Client: The target is a bacterial nucleotidyltransferase domain-containing protein, with this sequence: MMRNDKYFLDALDKIKNLLSTIALRGSVYIFGSSVKESYKSTSDIDIAVLSDDKKKVILLKSEIEELNIPYKVDLIDLKEAGEKIREEILKDGVLIWKS

The starting minibinder is: NNFRVYSLPEKISESELLERLAEYFFRELRRRMSKAERIRMRGYKLRMLSALQDAAEAYEENGEVPEEDVLEAAKKYNVSFDEALSAVESVMGQ

The two are predicted to dock like this:
Amino acid sequence: MMRNDKYFLDALDKIKNLLSTIALRGSVYIFGSSVKESYKSTSDIDIAVLSDDKKKVILLKSEIEELNIPYKVDLIDLKEAGEKIREEILKDGVLIWKS
Amino acid sequence: NNFRVYSLPEKISESELLERLAEYFFRELRRRMSKAERIRMRGYKLRMLSALQDAAEAYEENGEVPEEDVLEAAKKYNVSFDEALSAVESVMGQ
């Protein structure tokens, strides 16, 4: 049950367009409060990225800061994450991008 | 010899080092360029990352951050030596 308020969906579209523009190869997930029914409208957006292209993951992190969205975006690199967190995100996260 | 290398108390990944070095270089771009210029220059950011990749690979192989490689990248992409040295020093402190 992913978060679905208008401003969140607009932010998600901007992130997806950015991913397409930089041609990131990999998978991107939303996790945390944005995938639970109990989210708050002021909640951060938690994003996880699984990609072999570290330069583009770093570029993505920098470019998200340039987006005009009203949320803090926390990005986790799944290749650098601990095993427990990675398992949780792959199990419960919502896939928003795959290339 | 005039170049320096920095040892860390515990080895961080090649990717984490690259990201830490890139943070300082990208900060310089934000200072010097408008948002529209930075968007047009995304390829420039990728080329900076490729140049910093050499230092990150040397670190992965040797366990030490080669200051010379970071300064070479700074020269190539017009990042001040003060920012480049700050990048190297930041990974020493953390």

Consultant: The structures and effects described here are all unverified predictions from a structural model, not measurements.

Client: The binder's Leu49, in helix 2, rests against the target's Lys55 and Ile58. How would you classify the effect of Leu49Tyr on binding?

Consultant: Predicted binding is greatly decreased. The model cannot place this design reliably, so its contacts are unknown. Tyrosine's ring may be too bulky for the space leucine fills. The starting sequence remains the working design.

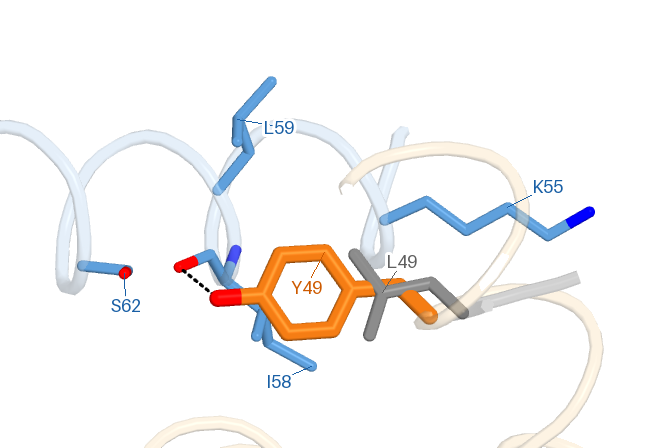
Leu49Tyr near the target's Lys55, Ile58, Leu59 and Ser62, with the old side chain gray, the new one orange and target residues blue. Dashes in these pictures mark polar contacts in a single prediction; some don't hold up in repeat predictions, and the text doesn't count them.

Client: Phe26, in the binder's helix 1, lies against the target's Ser62. With Phe26Tyr, would the complex be more or less stable?

Consultant: Less stable, by prediction, and with no dependable binding arrangement. The added hydroxyl lengthens an already large side chain and may lack room or a hydrogen-bond partner.

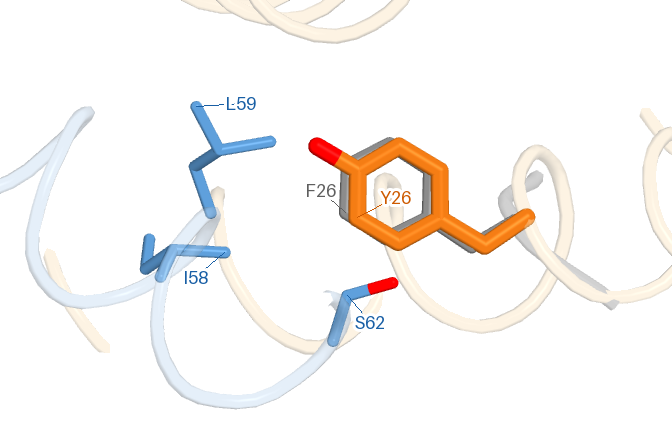
Phe26Tyr with the target's Ile58, Leu59 and Ser62.

Client: Does Leu49His, at the binder's contact with the target's Lys55 and Ile58, damage binding?

Consultant: It does; predicted binding suffers badly, and the design's position becomes uncertain. A flat, polar ring is probably a poor substitute for leucine against these hydrocarbon surfaces.

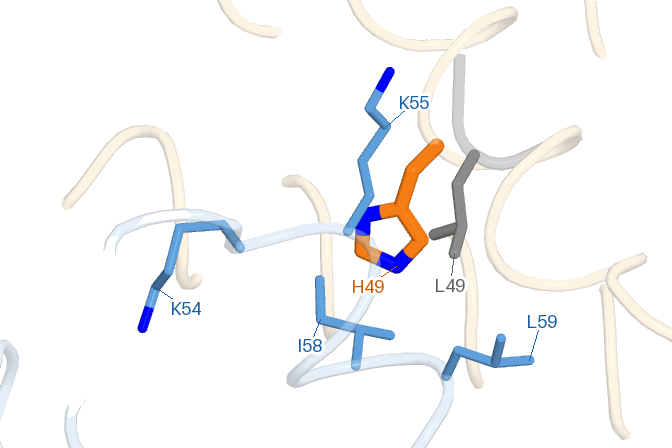
Leu49His, overlaid on the earlier pose, with the target's Lys54, Lys55, Ile58 and Leu59.

Client: The binder's Lys35, in helix 2, hydrogen-bonds to the backbone of the target's Glu66. Would Lys35Asn make the binder better?

Consultant: Probably not; it looks far worse, with no trustworthy modelled complex. Asparagine can donate hydrogen bonds, but may be too short here, and it gives up a positive charge beside an acidic patch.

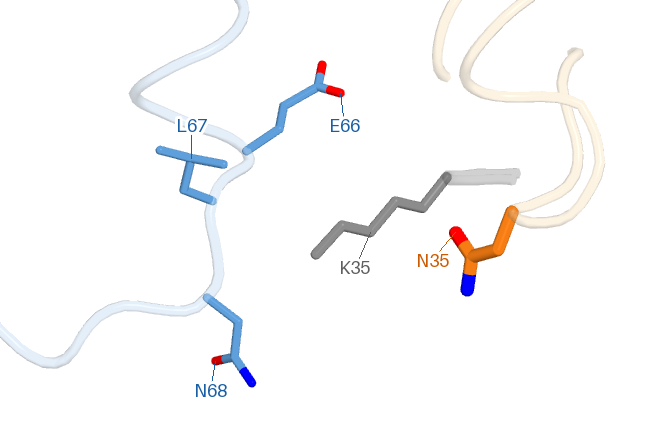
Lys35Asn with the target's Glu66, Leu67 and Asn68.

Client: What does Phe26Leu do to binding, where the binder's ring meets the target's Ser62?

Consultant: Predicted binding increases, and this becomes the working design. Leu26 still touches Ser62. The binder's Leu18 and Glu19 now engage the target's Lys54, Glu19 through a salt bridge, and the binder's Ala22 meets the target's Ile58. Meanwhile, Ser15 no longer touches that lysine, and Glu19 leaves the target's Lys61. A smaller nonpolar side chain may let helix 1 settle better.

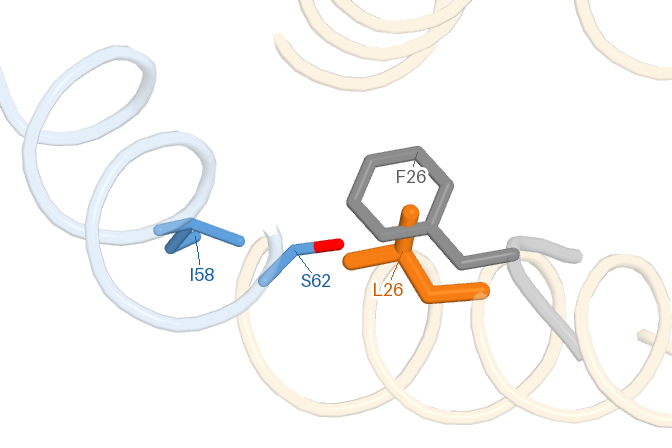
Phe26Leu with the target's Ile58 and Ser62.

Client: Leu18, in the binder's helix 1, now leans on the target's Lys54 and Ile58. Would Leu18Lys leave the complex more or less stable?

Consultant: Much less stable, according to the model, which finds no convincing fit. Lysine likely spoils the nonpolar contact while bringing positive charge near the target's own lysines.

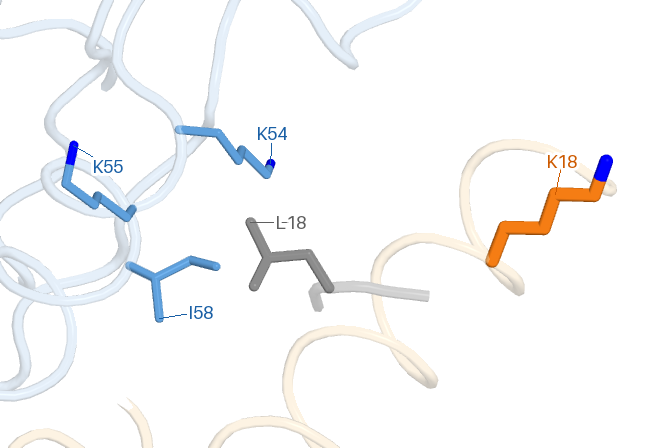
Leu18Lys, overlaid on the earlier pose, with the target's Lys54, Lys55 and Ile58.

Client: The binder's Ala22, also in helix 1, touches the target's Ile58. Is Ala22Gly damaging?

Consultant: It isn't; predicted binding improves greatly, so the working design now carries Phe26Leu and Ala22Gly. Gly22 makes no consistent target contact, but the binder's Leu18 also reaches the target's Lys55. Glycine usually destabilizes helices, yet losing the methyl may give Ile58 room and ease the fit.

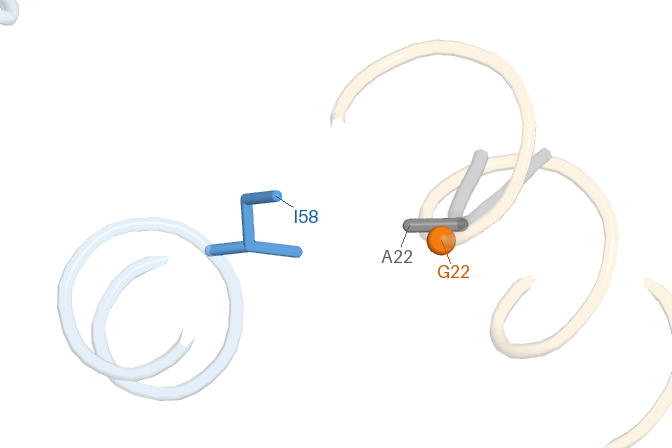
Ala22Gly with the target's Ile58.

Client: Glu60, in the binder's helix 2, has no regular contact with the target. Would Glu60Ala improve the binder?

Consultant: Probably not; the prediction looks unchanged. Alanine also stays clear of the target, so this charge seems dispensable for binding. The substitution isn't kept.

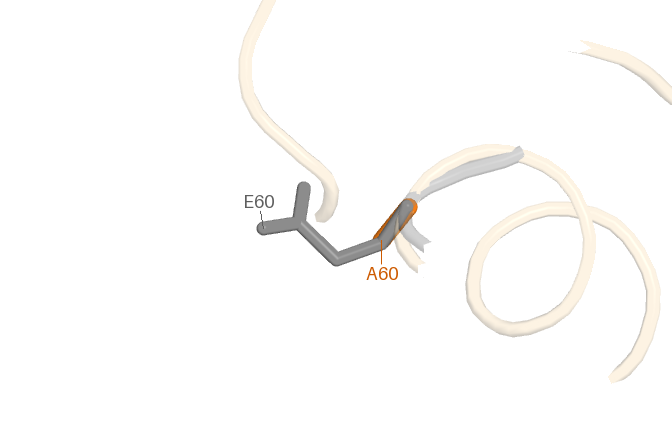
Glu60Ala, with no target residue close enough to show.

Client: In the working design, Leu49 sits against the target's Lys55, Ile58 and Leu59. Does Leu49Ile increase binding, decrease it or leave it unchanged?

Consultant: It sharply decreases predicted binding. Ile49 touches the same residues, though the binder's Leu18 loses the target's Lys55. Isoleucine branches nearer the backbone, which may disturb the fit. With the tyrosine and histidine results, this suggests that leucine's particular shape matters.

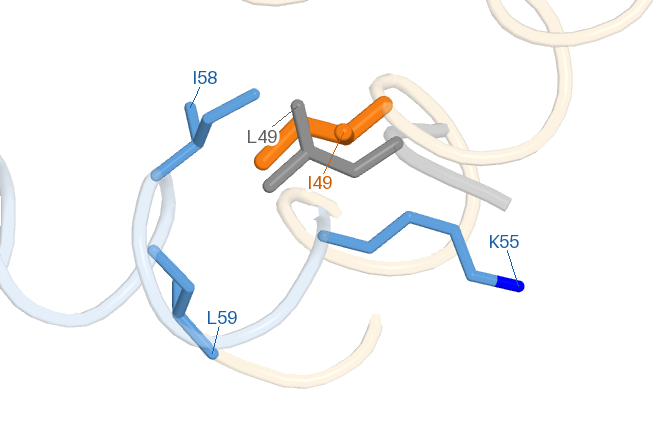
Leu49Ile with the target's Lys55, Ile58 and Leu59.

Client: The binder's Ile39, in helix 2, makes no sustained target contact. How stable would the complex be with Ile39Glu?

Consultant: Far less stable, as modelled. Glu39 doesn't engage the target either, but contacts shift elsewhere. The binder's Leu18, Lys35 and Arg42 stop nestling against the target's Lys55, Glu66 and Glu63, respectively. Its Glu19 and Leu26 pick up the target's Ile58, and Arg42 the target's Ile22. The cause is unclear, though added negative charge may weaken attraction to the target's glutamates.

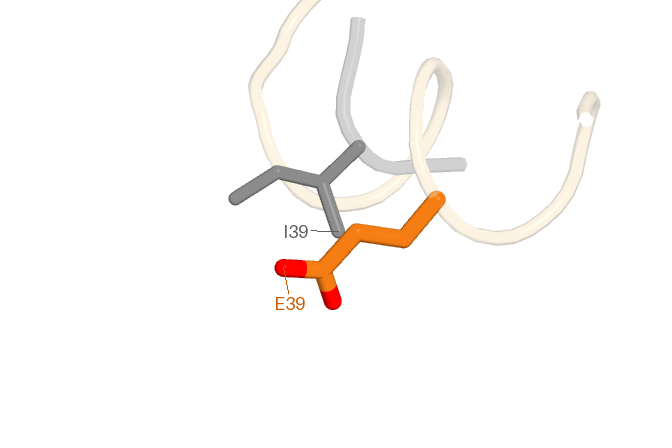
Ile39Glu, with no target residue near enough to draw.

Client: Gln53, in the binder's helix 2, only grazes the target's Lys55. Does Gln53Glu harm binding?

Consultant: It doesn't; predicted binding holds steady. Glu53 lies against Lys55 and forms a salt bridge, but also comes near the target's Asp53. Attraction and repulsion may cancel. The working design keeps glutamine.

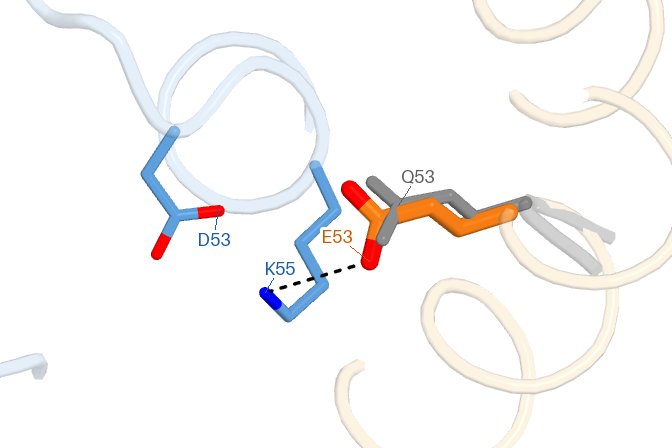
Gln53Glu with the target's Asp53 and Lys55.

Client: Asn78, in a binder loop, has no lasting contact with the target. Would Asn78Gly be an improvement?

Consultant: Probably not; the computed result is about the same, and it isn't adopted. Gly78 makes no steady contact either, and loops often accommodate glycine.

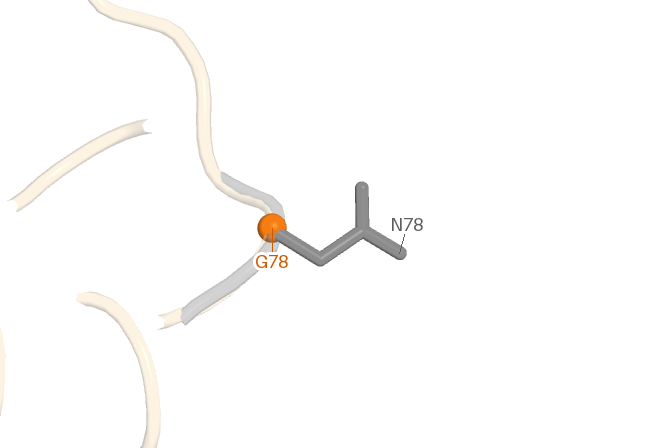
Asn78Gly, with no target residue within drawing range.

Client: The binder's Arg30, in helix 1, forms salt bridges with the target's Glu65 and Glu66. How do you classify Arg30Met?

Consultant: As a large decrease in predicted binding, with no reliable placement. Methionine is long and flexible but uncharged, so losing the salt bridges is the likely cause.

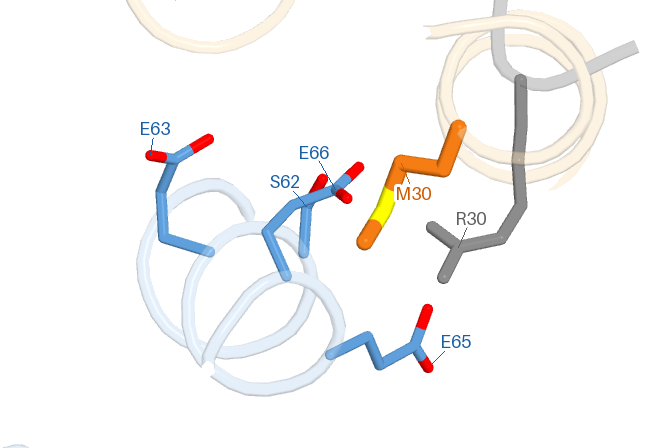
Arg30Met, overlaid on the earlier pose, with the target's Ser62, Glu63, Glu65 and Glu66.

Client: If Leu49Tyr went into the current working design, where the leucine touches the target's Lys55, Ile58 and Leu59, would the complex be more or less stable?

Consultant: Again, the prediction is much less stable, and the arrangement is uncertain. The smaller residues at binder positions 22 and 26 apparently don't make room for a ring here.

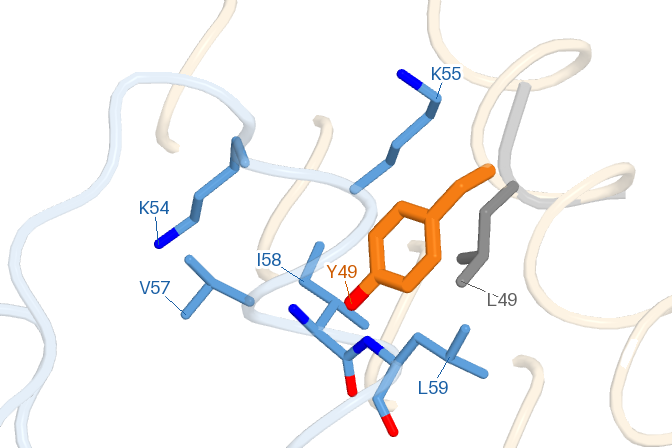
Leu49Tyr, overlaid on the earlier pose, with the target's Lys54, Lys55, Val57, Ile58 and Leu59.

Client: Leu46, in the binder's helix 2, fits against the target's Lys55, Lys56 and Leu59. Does Leu46Arg hurt binding?

Consultant: It does, severely, in the prediction, and no credible complex emerges. Leucine can lie along the lysines' hydrocarbon stems, whereas arginine probably repels their charged tips.

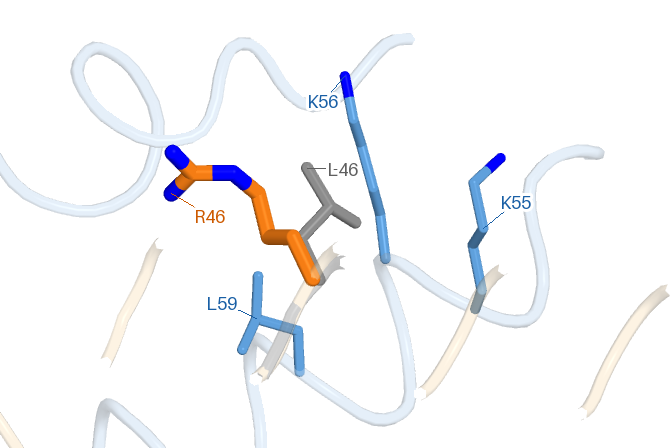
Leu46Arg, overlaid on the earlier pose, with the target's Lys55, Lys56 and Leu59.

Client: Would Arg30Tyr, replacing the binder's link to the target's Glu65 and Glu66, make a better design?

Consultant: Probably not; it looks far worse, and the model cannot settle on a position for it. Tyrosine can hydrogen-bond but, like methionine, lacks the positive charge these glutamates seem to need.

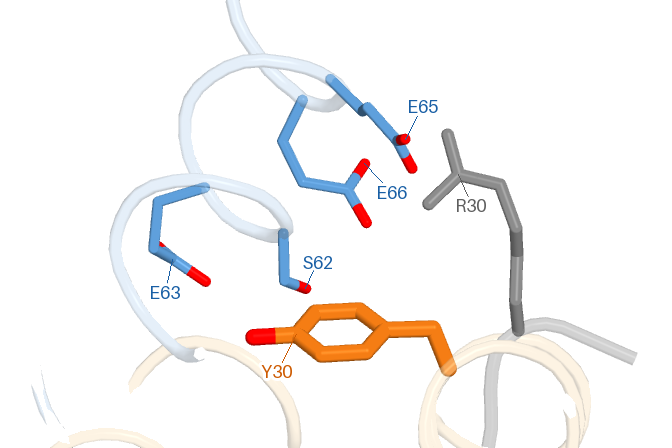
Arg30Tyr, overlaid on the earlier pose, with the target's Ser62, Glu63, Glu65 and Glu66.

Client: The binder's Gln53 just brushes the target's Lys55. Which way does Gln53His move binding?

Consultant: Predicted binding drops steeply, leaving the placement in doubt. Losing so light a contact hardly explains that, though a rigid ring may fit poorly beside the lysine.

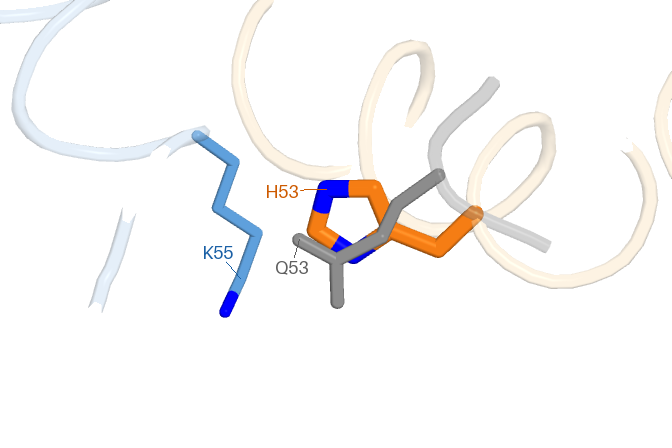
Gln53His, overlaid on the earlier pose, with the target's Lys55.

Client: And with Gln53Tyr, at that same faint contact with the target's Lys55, is the complex more or less stable?

Consultant: It is expected to be less stable. Tyr53 doesn't hold on to the target, and the binder's Leu46 loses Lys55. Both rings fare worse than flexible glutamine or glutamate, but size alone can't explain it, since the smaller histidine costs more.

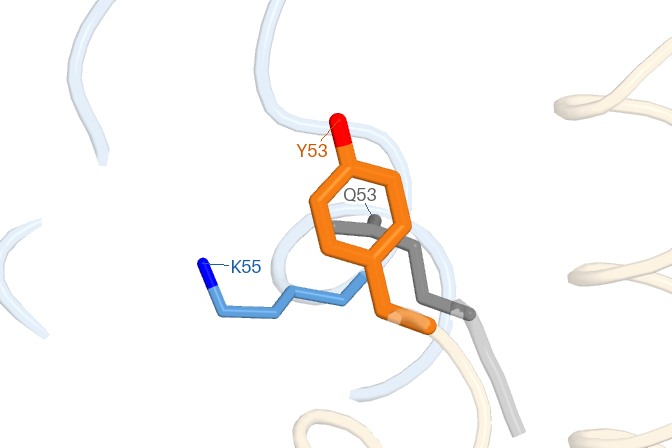
Gln53Tyr with the target's Lys55.

Client: The binder's Lys45, in helix 2, lies on the target's Leu59 and forms salt bridges with its Glu63 and Glu66. Does Lys45Gln damage binding?

Consultant: It doesn't; predicted binding is about level, and the working design stays as it is. Gln45 loses the bridges and only skims Leu59. The binder's Leu18 and Leu46 leave the target's Lys55, and its Arg38 no longer lies against Glu66. However, the binder's Glu19 and Leu26 gain the target's Ile58, and Leu26 also gains Leu59, which may compensate.

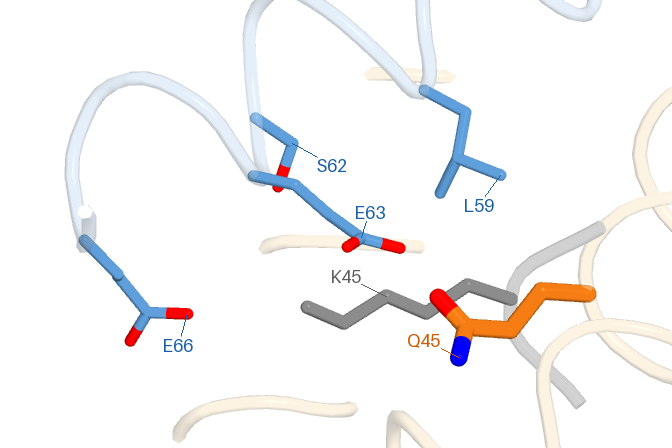
Lys45Gln with the target's Leu59, Ser62, Glu63 and Glu66.

Client: Which design comes out best overall?

Consultant: The one with Phe26Leu and Ala22Gly. Its predicted binding is far better than the starting design's, and its interface is modelled with confidence: NNFRVYSLPEKISESELLERLGEYFLRELRRRMSKAERIRMRGYKLRMLSALQDAAEAYEENGEVPEEDVLEAAKKYNVSFDEALSAVESVMGQ

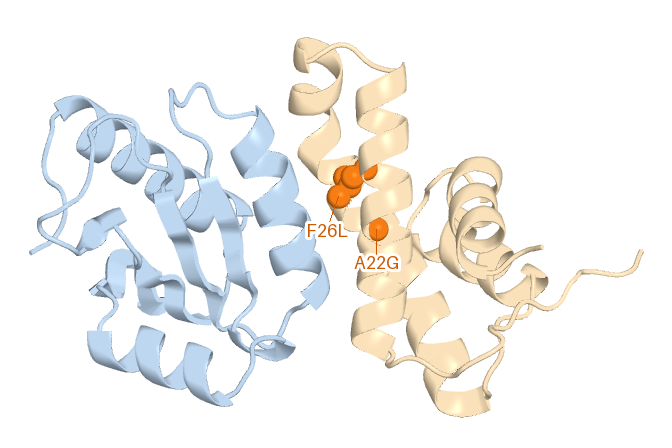
The final complex, with the target pale blue, the binder pale orange and the changed side chains as orange spheres.

Client: What does this target want from a binder?

Consultant: The predictions favor leucines at binder positions 18, 46 and 49, covering the target's Ile58, Leu59 and the stems of Lys54, Lys55 and Lys56. Smaller side chains are preferred nearby: glycine over alanine at 22, and leucine over either aromatic residue tried at 26.

The target's Glu63, Glu65 and Glu66 call for long, positive side chains. The binder's Arg30 and Lys35 look important, while its Lys45 can give way to glutamine. Its Arg38 and Arg42 also form salt bridges there, and its Glu19 and Glu23 pair with the target's Lys54 and Lys61, but those four positions are untested.

In the binder, the predictions argue against positive charge at 18 or 46, rings at 49 or 53, isoleucine at 49, neutral replacements at 30 or 35, and glutamate at 39, even though that position makes no steady contact with the target.